# Designing a nanobody against a DUF7344 domain-containing protein from Halobacteria

Target sequence: MPRPQSPTLDVETIHTLLSSGTRRAVLESLRTVDRTTPKELSRQIASSEHNYRTADAGSTTRRSVSIALVHNHLPRLDAHDVVDYRHQDGVVMPGANFDDLESFLERLEHRE

Starting nanobody, numbered sequentially rather than by an antibody scheme: EVQLVESGGGLVQAGGSLRLSCVASGISISNHSMAWYRQPPGNERDWVATIEGGELYYADSVKGRFTVSRDNAKNTLYLQMNSLEPEDTATYYCWDFRNDIWGQGTLVTVSS

The two are predicted to dock like this:
Amino acid sequence: MPRPQSPTLDVETIHTLLSSGTRRAVLESLRTVDRTTPKELSRQIASSEHNYRTADAGSTTRRSVSIALVHNHLPRLDAHDVVDYRHQDGVVMPGANFDDLESFLERLEHRE
Amino acid sequence: EVQLVESGGGLVQAGGSLRLSCVASGISISNHSMAWYRQPPGNERDWVATIEGGELYYADSVKGRFTVSRDNAKNTLYLQMNSLEPEDTATYYCWDFRNDIWGQGTLVTVSS
Repeated sequence: MPRPQSPTLDVETIHTLLSSGTRRAVLESLRTVDRTTPKELSRQIASSEHNYRTADAGSTTRRSVSIALVHNHLPRLDAHDVVDYRHQDGVVMPGANFDDLESFLERLEHRE
Repeated sequence: EVQLVESGGGLVQAGGSLRLSCVASGISISNHSMAWYRQPPGNERDWVATIEGGELYYADSVKGRFTVSRDNAKNTLYLQMNSLEPEDTATYYCWDFRNDIWGQGTLVTVSS
């Protein structure tokens, strides 16, 4: 479990991070496993995103998702400490702010 | 069946106004967290505004120009958009956090 001194997420950051279906899928994957990789994430995301692919199916879609994960989504989540993205070995794990973002999303999904 | 249907989009000149509607059917949305997102051409969905438990949240780019509201009697979420700018051009989607349901979107085009 990471223990960094991270800034808390503000409301705009939370909504910005949640605006991407790709980033929400990363959160969903890490809800069920403690670690994953960009390759595994791209496989899961490409298989569930047939609404994006219109004419493009298969490995090209996975490659596009993998590029976006590695160069955009995972670094952005890592910068806000939502995930720990260890570029050297490609491991993605929940970060210090993962539980806070997930709890915010769950509160929005359910009423108490 | 449960669905959200957006309407009210169209072509408008910069400085103009539009009001978008999101009509829910099959469920009541009176106590749901609901949001508006927008997807500019070729880009990811960006958060616009959220209504949750009586609280209203806005992205910095729209604050003061856009107002989200809900009419429980009509089971409808609204987005009043004033002082529109070309960068507001996007397909606008409503989202029900509880059911994880998106509408089909309504296109807003702001011309200079």

All binding outcomes here are computed from predicted structures, and nothing is measured.

## CDR residues around target L108

Binder F97, in CDR3, rests against target L108 and E109. What follows from mutating F to Y at position 97?

Result: The mutation is predicted to impair binding, so the starting design remains the parent. No reliable bound arrangement emerges, which leaves the cause uncertain, but the added hydroxyl may be poorly tolerated beside a nonpolar surface.

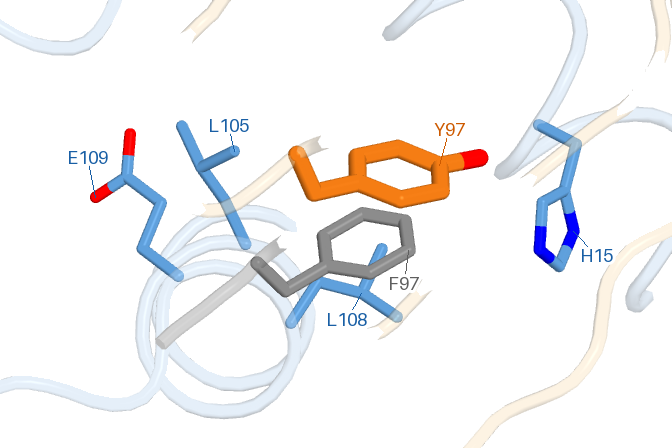
F to Y at position 97, with the old side chain in gray, the new one in orange, and target H15, L105, L108 and E109 in blue. The close-ups each come from a single predicted structure, whose polar contacts are dashed; the description keeps to bonds found in a majority of the models.

In CDR2, binder E52 forms a salt bridge with target R107 and touches L108. How does E to N at position 52 fare?

Result: Predicted affinity increases, and this candidate becomes the parent. N52 still touches target L108, while binder E55 takes over the bridge to R107. A neutral amide may sit more comfortably than a charge next to leucine.

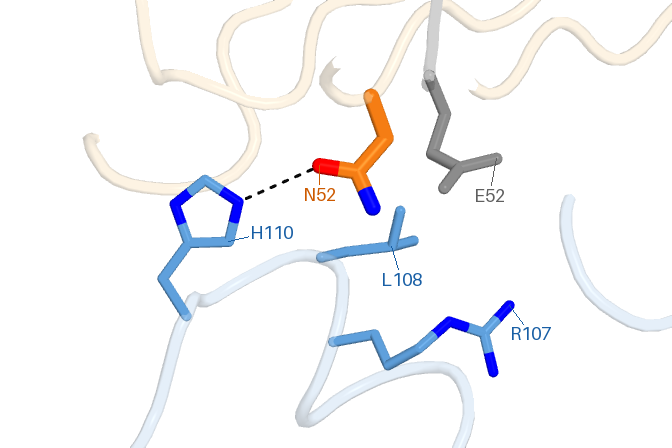
E to N at position 52, beside target R107, L108 and H110.

Binder S33, in CDR1, lies against target L108 and hydrogen-bonds to its backbone. What does S to Y at position 33 do?

Result: It is predicted to be deleterious and is dropped. Y33 reaches target H15, F104 and L108, hydrogen-bonding to H15, and the nanobody shifts. Binder F97 gains target L105, but binder N52, E55 and W95 lose their contacts with L108, R107 and R24, respectively. The ring probably makes room at its neighbors' expense.

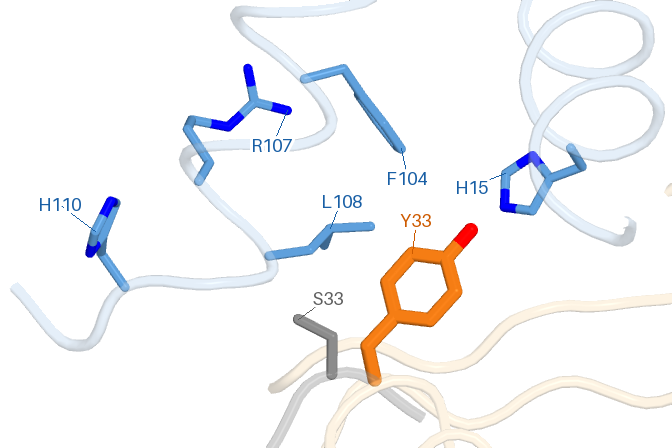
S to Y at position 33, among target H15, F104, R107, L108 and H110.

In this parent, binder F97 leans on target L108. What is the effect of F to N at position 97?

Result: Predicted affinity decreases sharply, and F97 stays. The complex cannot be modelled with confidence; a small polar amide is plausibly a poor substitute for a hydrophobic ring.

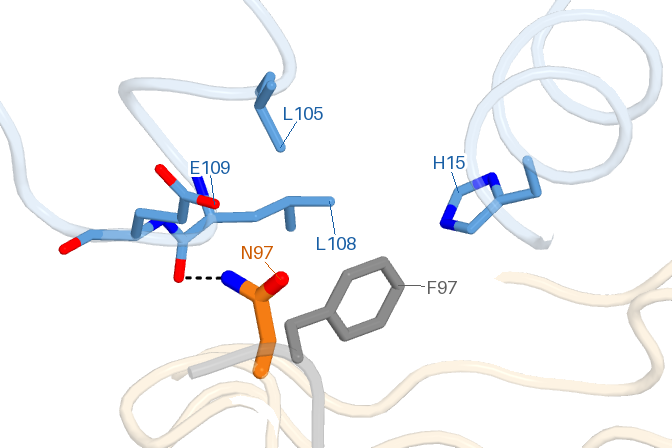
F to N at position 97, near target H15, L105, L108 and E109.

Binder H32 has no stable target contact, whereas S33 bonds to the backbone of target L108. What happens with H to N at position 32 plus S to N at position 33?

Result: The pair is predicted to impair binding and is not kept. N32 grazes target R111, and N33 touches L108 without the hydrogen bond. Binder F97 picks up target R24, L105 and E109, while binder W95 leaves R24. The lost bond may matter, though neither mutation is tested alone.

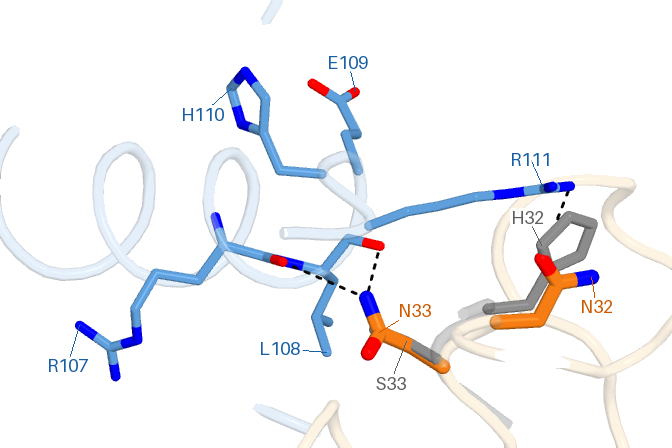
H to N at position 32 and S to N at position 33, along target residues R107 to R111.

Binder E55 pairs with the positive charge of target R107. How does E to M at position 55 compare?

Result: The mutation is predicted to be neutral, and the parent stands. M55 finds no lasting partner, which suggests that the salt bridge adds little, as is common for charges exposed to water.

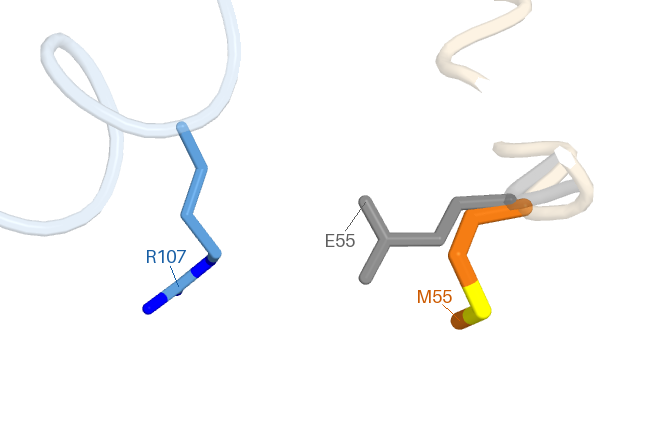
E to M at position 55, with target R107.

The side chain of binder S33 hydrogen-bonds to the backbone of target L108. What comes of S to G at position 33?

Result: Glycine is predicted to improve binding and is carried forward. G33 bonds to target L108 backbone to backbone, and binder R98 gains a hydrogen bond to the backbone of target E109. Removing the side chain likely lets the two main chains draw closer.

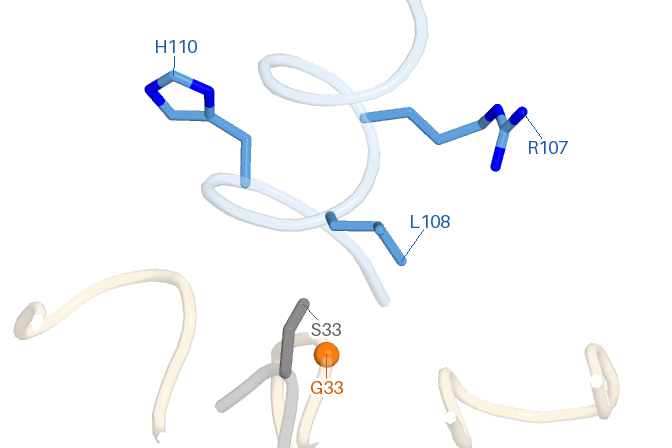
S to G at position 33, next to target R107, L108 and H110.

## CDR3 and target R24

Binder W95 lies against target R24, and binder D100 forms a salt bridge with the same arginine. What do W to Y at position 95 and D to L at position 100 do together?

Result: The combination is predicted to be beneficial, and both mutations enter the parent. Y95 hydrogen-bonds to target R24, while L100 only brushes R24, Y52 and R53. Binder F97 gains contact with target H15 and bonds to R24 through its own backbone. CDR3 may now fit more closely, but the credit cannot be assigned to either mutation.

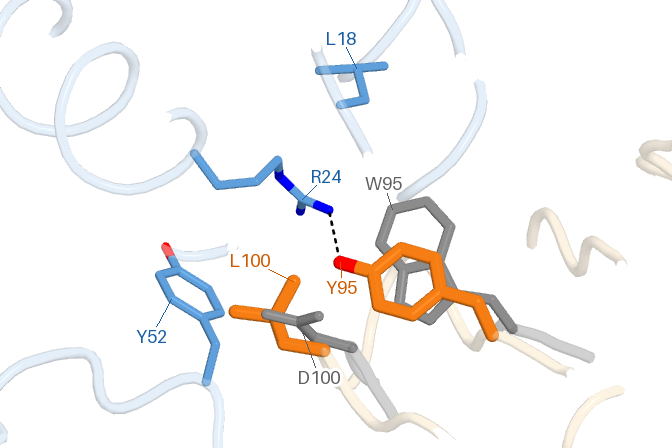
W to Y at position 95 and D to L at position 100, near target L18, R24 and Y52.

## CDR1, CDR3 and the target's C-terminal end

Binder N31 shares a main-chain hydrogen bond with target R111. What is expected from N to T at position 31?

Result: Predicted affinity is essentially unchanged, so N31 stays. T31 bonds to target H110 and E112, binder N52 bonds to H110, and binder R98 forms a salt bridge with E112. Binder D60 loses its backbone bond to target E12. These exchanges may cancel, or contacts near the chain end may be worth little.

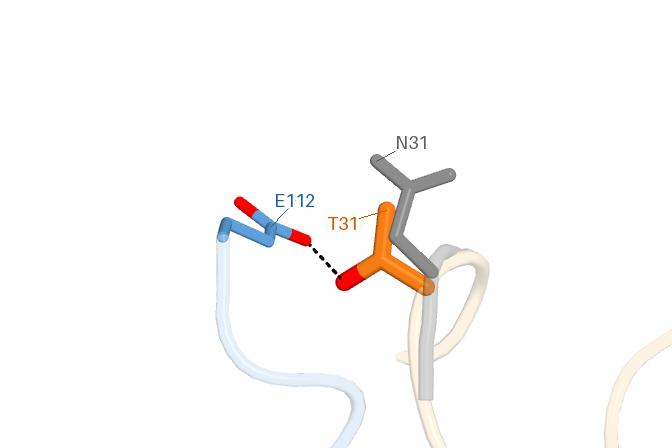
N to T at position 31, with target E112.

Binder N31 bonds to target R111, and binder H32 touches target E109. What if N to T at position 31 comes with H to Y at position 32?

Result: This candidate is predicted to be neutral and is set aside. T31 skims target H110, Y32 lightly touches L108, E109 and H110, and binder D60 again loses its bond to target E12. The original contacts at these positions appear dispensable.

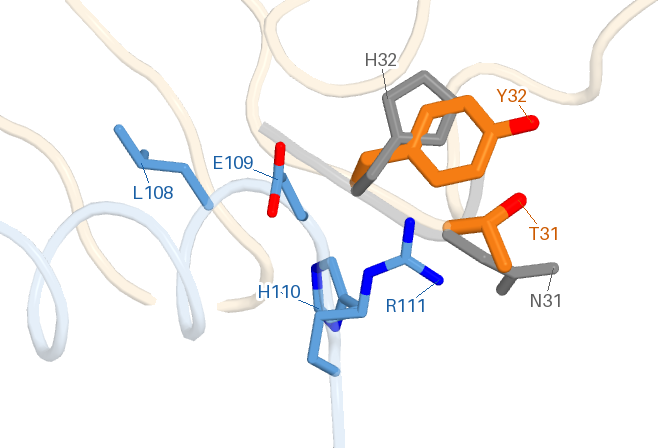
N to T at position 31 and H to Y at position 32, along target residues L108 to R111.

Binder G33 bonds to the backbone of target L108, while binder F97 contacts target H15, L18, L108 and R24. How does G to Y at position 33 with F to L at position 97 turn out?

Result: Predicted affinity holds about level, and the parent is retained. The nanobody shifts, with Y33 bonding to target R107 and resting on R107 and L108. L97 keeps L108 and the backbone bond to R24. Binder Y57 gains target H15 and binder Y95 gains S19, whereas binder N52 and D60 lose contacts. The smaller, still hydrophobic leucine may help accommodate the tyrosine.

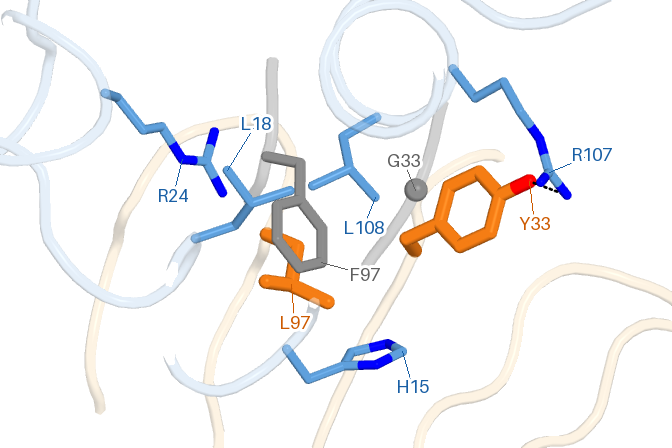
G to Y at position 33 and F to L at position 97, among target H15, L18, R24, R107 and L108.

Binder G33 has its main-chain bond to target L108, and binder L100 only grazes target R24, Y52 and R53. What follows from G to M at position 33 plus L to Y at position 100?

Result: Together they are predicted to be deleterious, and neither is kept. M33 lies against target H15, F104 and L108. Y100 hydrogen-bonds to target R24 and E28, and binder R98 bonds to the backbone of target R111. However, the main-chain bond at position 33 disappears, binder N52 loses target R107 and L108, and binder Y57 loses F104. These losses probably outweigh the gains; the effect of Y100 alone is unknown.

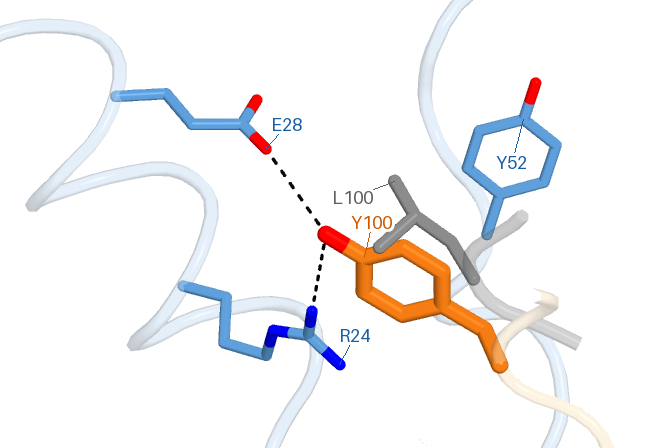
L to Y at position 100, beside target R24, E28 and Y52.

Binder H32 sits against target E109. What does H to Y at position 32 do by itself?

Result: It is predicted to be neutral, leaving the parent in place. Y32 contacts target H110 instead, and the links from binder E55 to target R107 and from binder D60 to target E12 disappear. None of these contacts seems decisive.

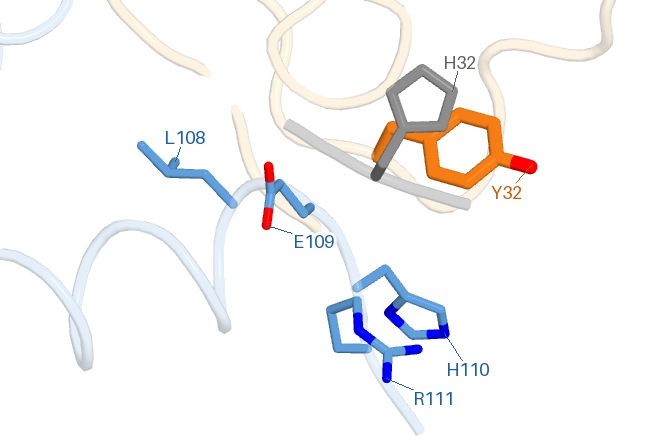
H to Y at position 32, near target L108, E109, H110 and R111.

## The CDRs around target V11, F104 and L108

Binder Y57, in CDR2, covers target V11 and F104. How does Y to M at position 57 fare?

Result: There is little change in predicted affinity, and Y57 is retained. M57 touches target H15 and F104, while binder E55 loses its bridge to target R107. A long nonpolar side chain can apparently stand in for the ring.

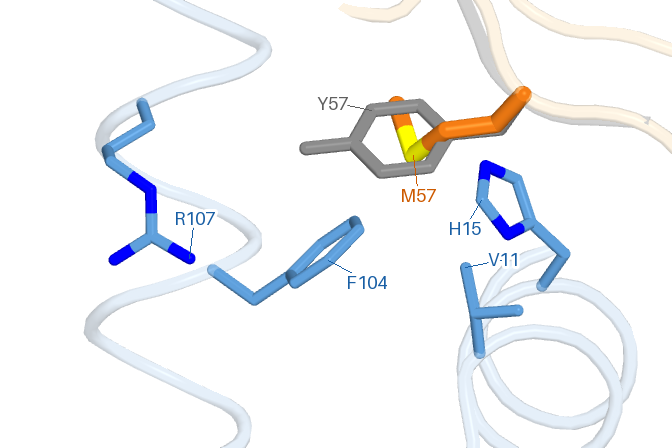
Y to M at position 57, among target V11, H15, F104 and R107.

Binder N52 bonds to the backbone of target R107 and touches L108 and R111, while binder Y57 spans target V11 and F104. What happens with N to L at position 52 and Y to V at position 57?

Result: The pair is predicted to impair binding severely and is discarded. L52 touches the same residues, but its side chain cannot hydrogen-bond, and V57 scarcely reaches target V11. Binder G33 loses its bond to target L108, and binder F97 loses H15 and R24. The missing amide, the shorter reach at position 57, or both may loosen the wider interface.

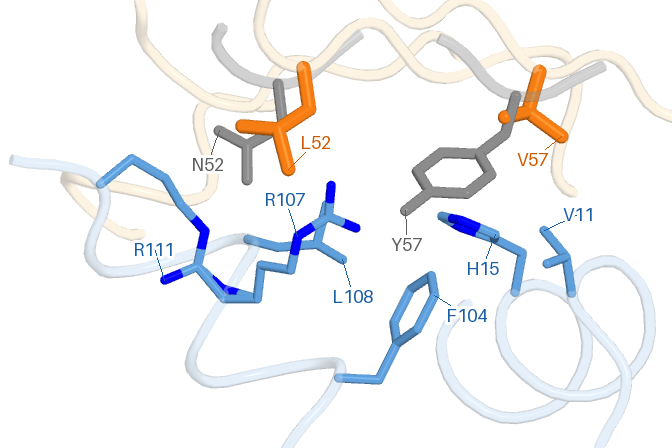
N to L at position 52 and Y to V at position 57, with target V11, H15, F104, R107, L108 and R111.

Binder Y57 meets target V11 and F104, and binder F97 meets target H15, L18, L108 and R24. What is the effect of Y to V at position 57 with F to A at position 97?

Result: Predicted affinity decreases steeply, so the parent stands. No dependable complex is modelled. Trimming both rings likely removes too much hydrophobic surface, although their separate shares are unknown.

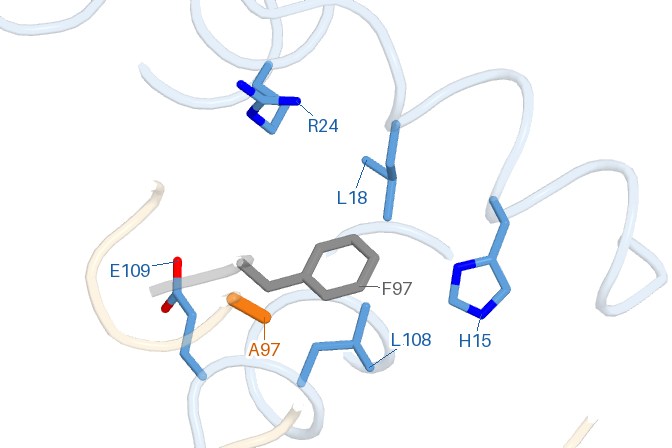
F to A at position 97, near target H15, L18, R24, L108 and E109.

Binder G33 meets target L108 through a main-chain hydrogen bond. What does G to F at position 33 bring?

Result: The mutation is predicted to be strongly deleterious and is rejected. F33 touches target F104 and L108, but the main-chain bond is gone. Binder N52 loses target R107 and L108, and binder Y57 loses F104, suggesting that the ring displaces CDR2.

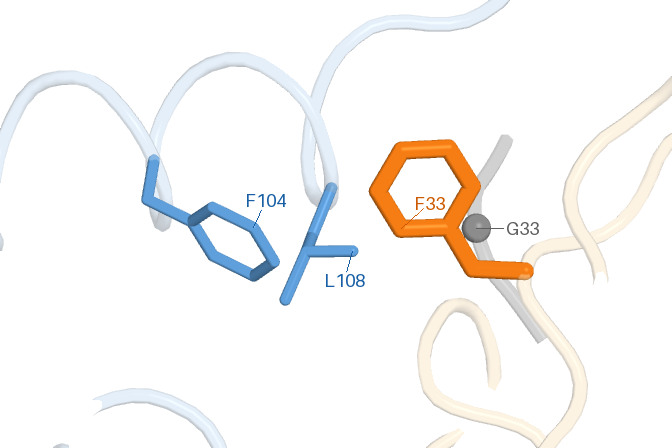
G to F at position 33, against target F104 and L108.

## The whole interface

The best design carries E to N at position 52, S to G at position 33, W to Y at position 95 and D to L at position 100. It is predicted to bind far better than the starting nanobody, with moderate confidence in the modelled interface.

Final sequence: EVQLVESGGGLVQAGGSLRLSCVASGISISNHGMAWYRQPPGNERDWVATINGGELYYADSVKGRFTVSRDNAKNTLYLQMNSLEPEDTATYYCYDFRNLIWGQGTLVTVSS

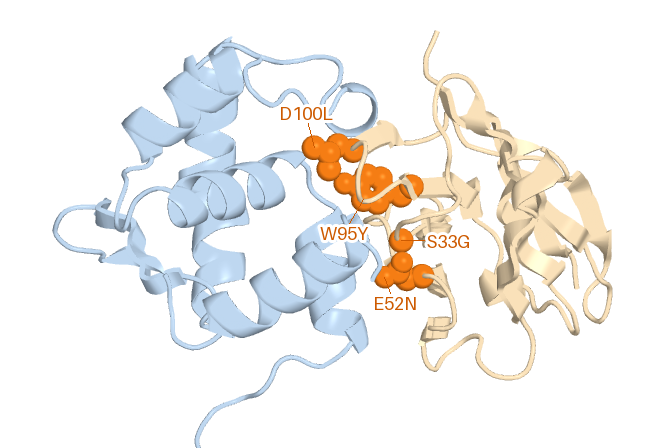
The final complex, with the target in pale blue, the binder in pale orange, and side chains that differ from the start as orange spheres.

The predictions favor a close approach to the target backbone at R107 and L108, with glycine at binder position 33 and a neutral amide at 52. They also favor hydrophobic bulk: phenylalanine at 97 against target H15, L18 and L108, and tyrosine or methionine at 57 against target F104. Near target R24, binder Y95 and L100 are favored as a pair. Binder Y37, W47 and T50 surround target H15, although no candidate tests them.

Binder positions 31, 32 and 55 tolerate some change without predicted gain. The predictions argue against polar groups at 97, and against shortening 57 while also removing the amide at 52 or the ring at 97. Bulk at 33 is best avoided even when it adds contacts, since it breaks even only as tyrosine paired with L97.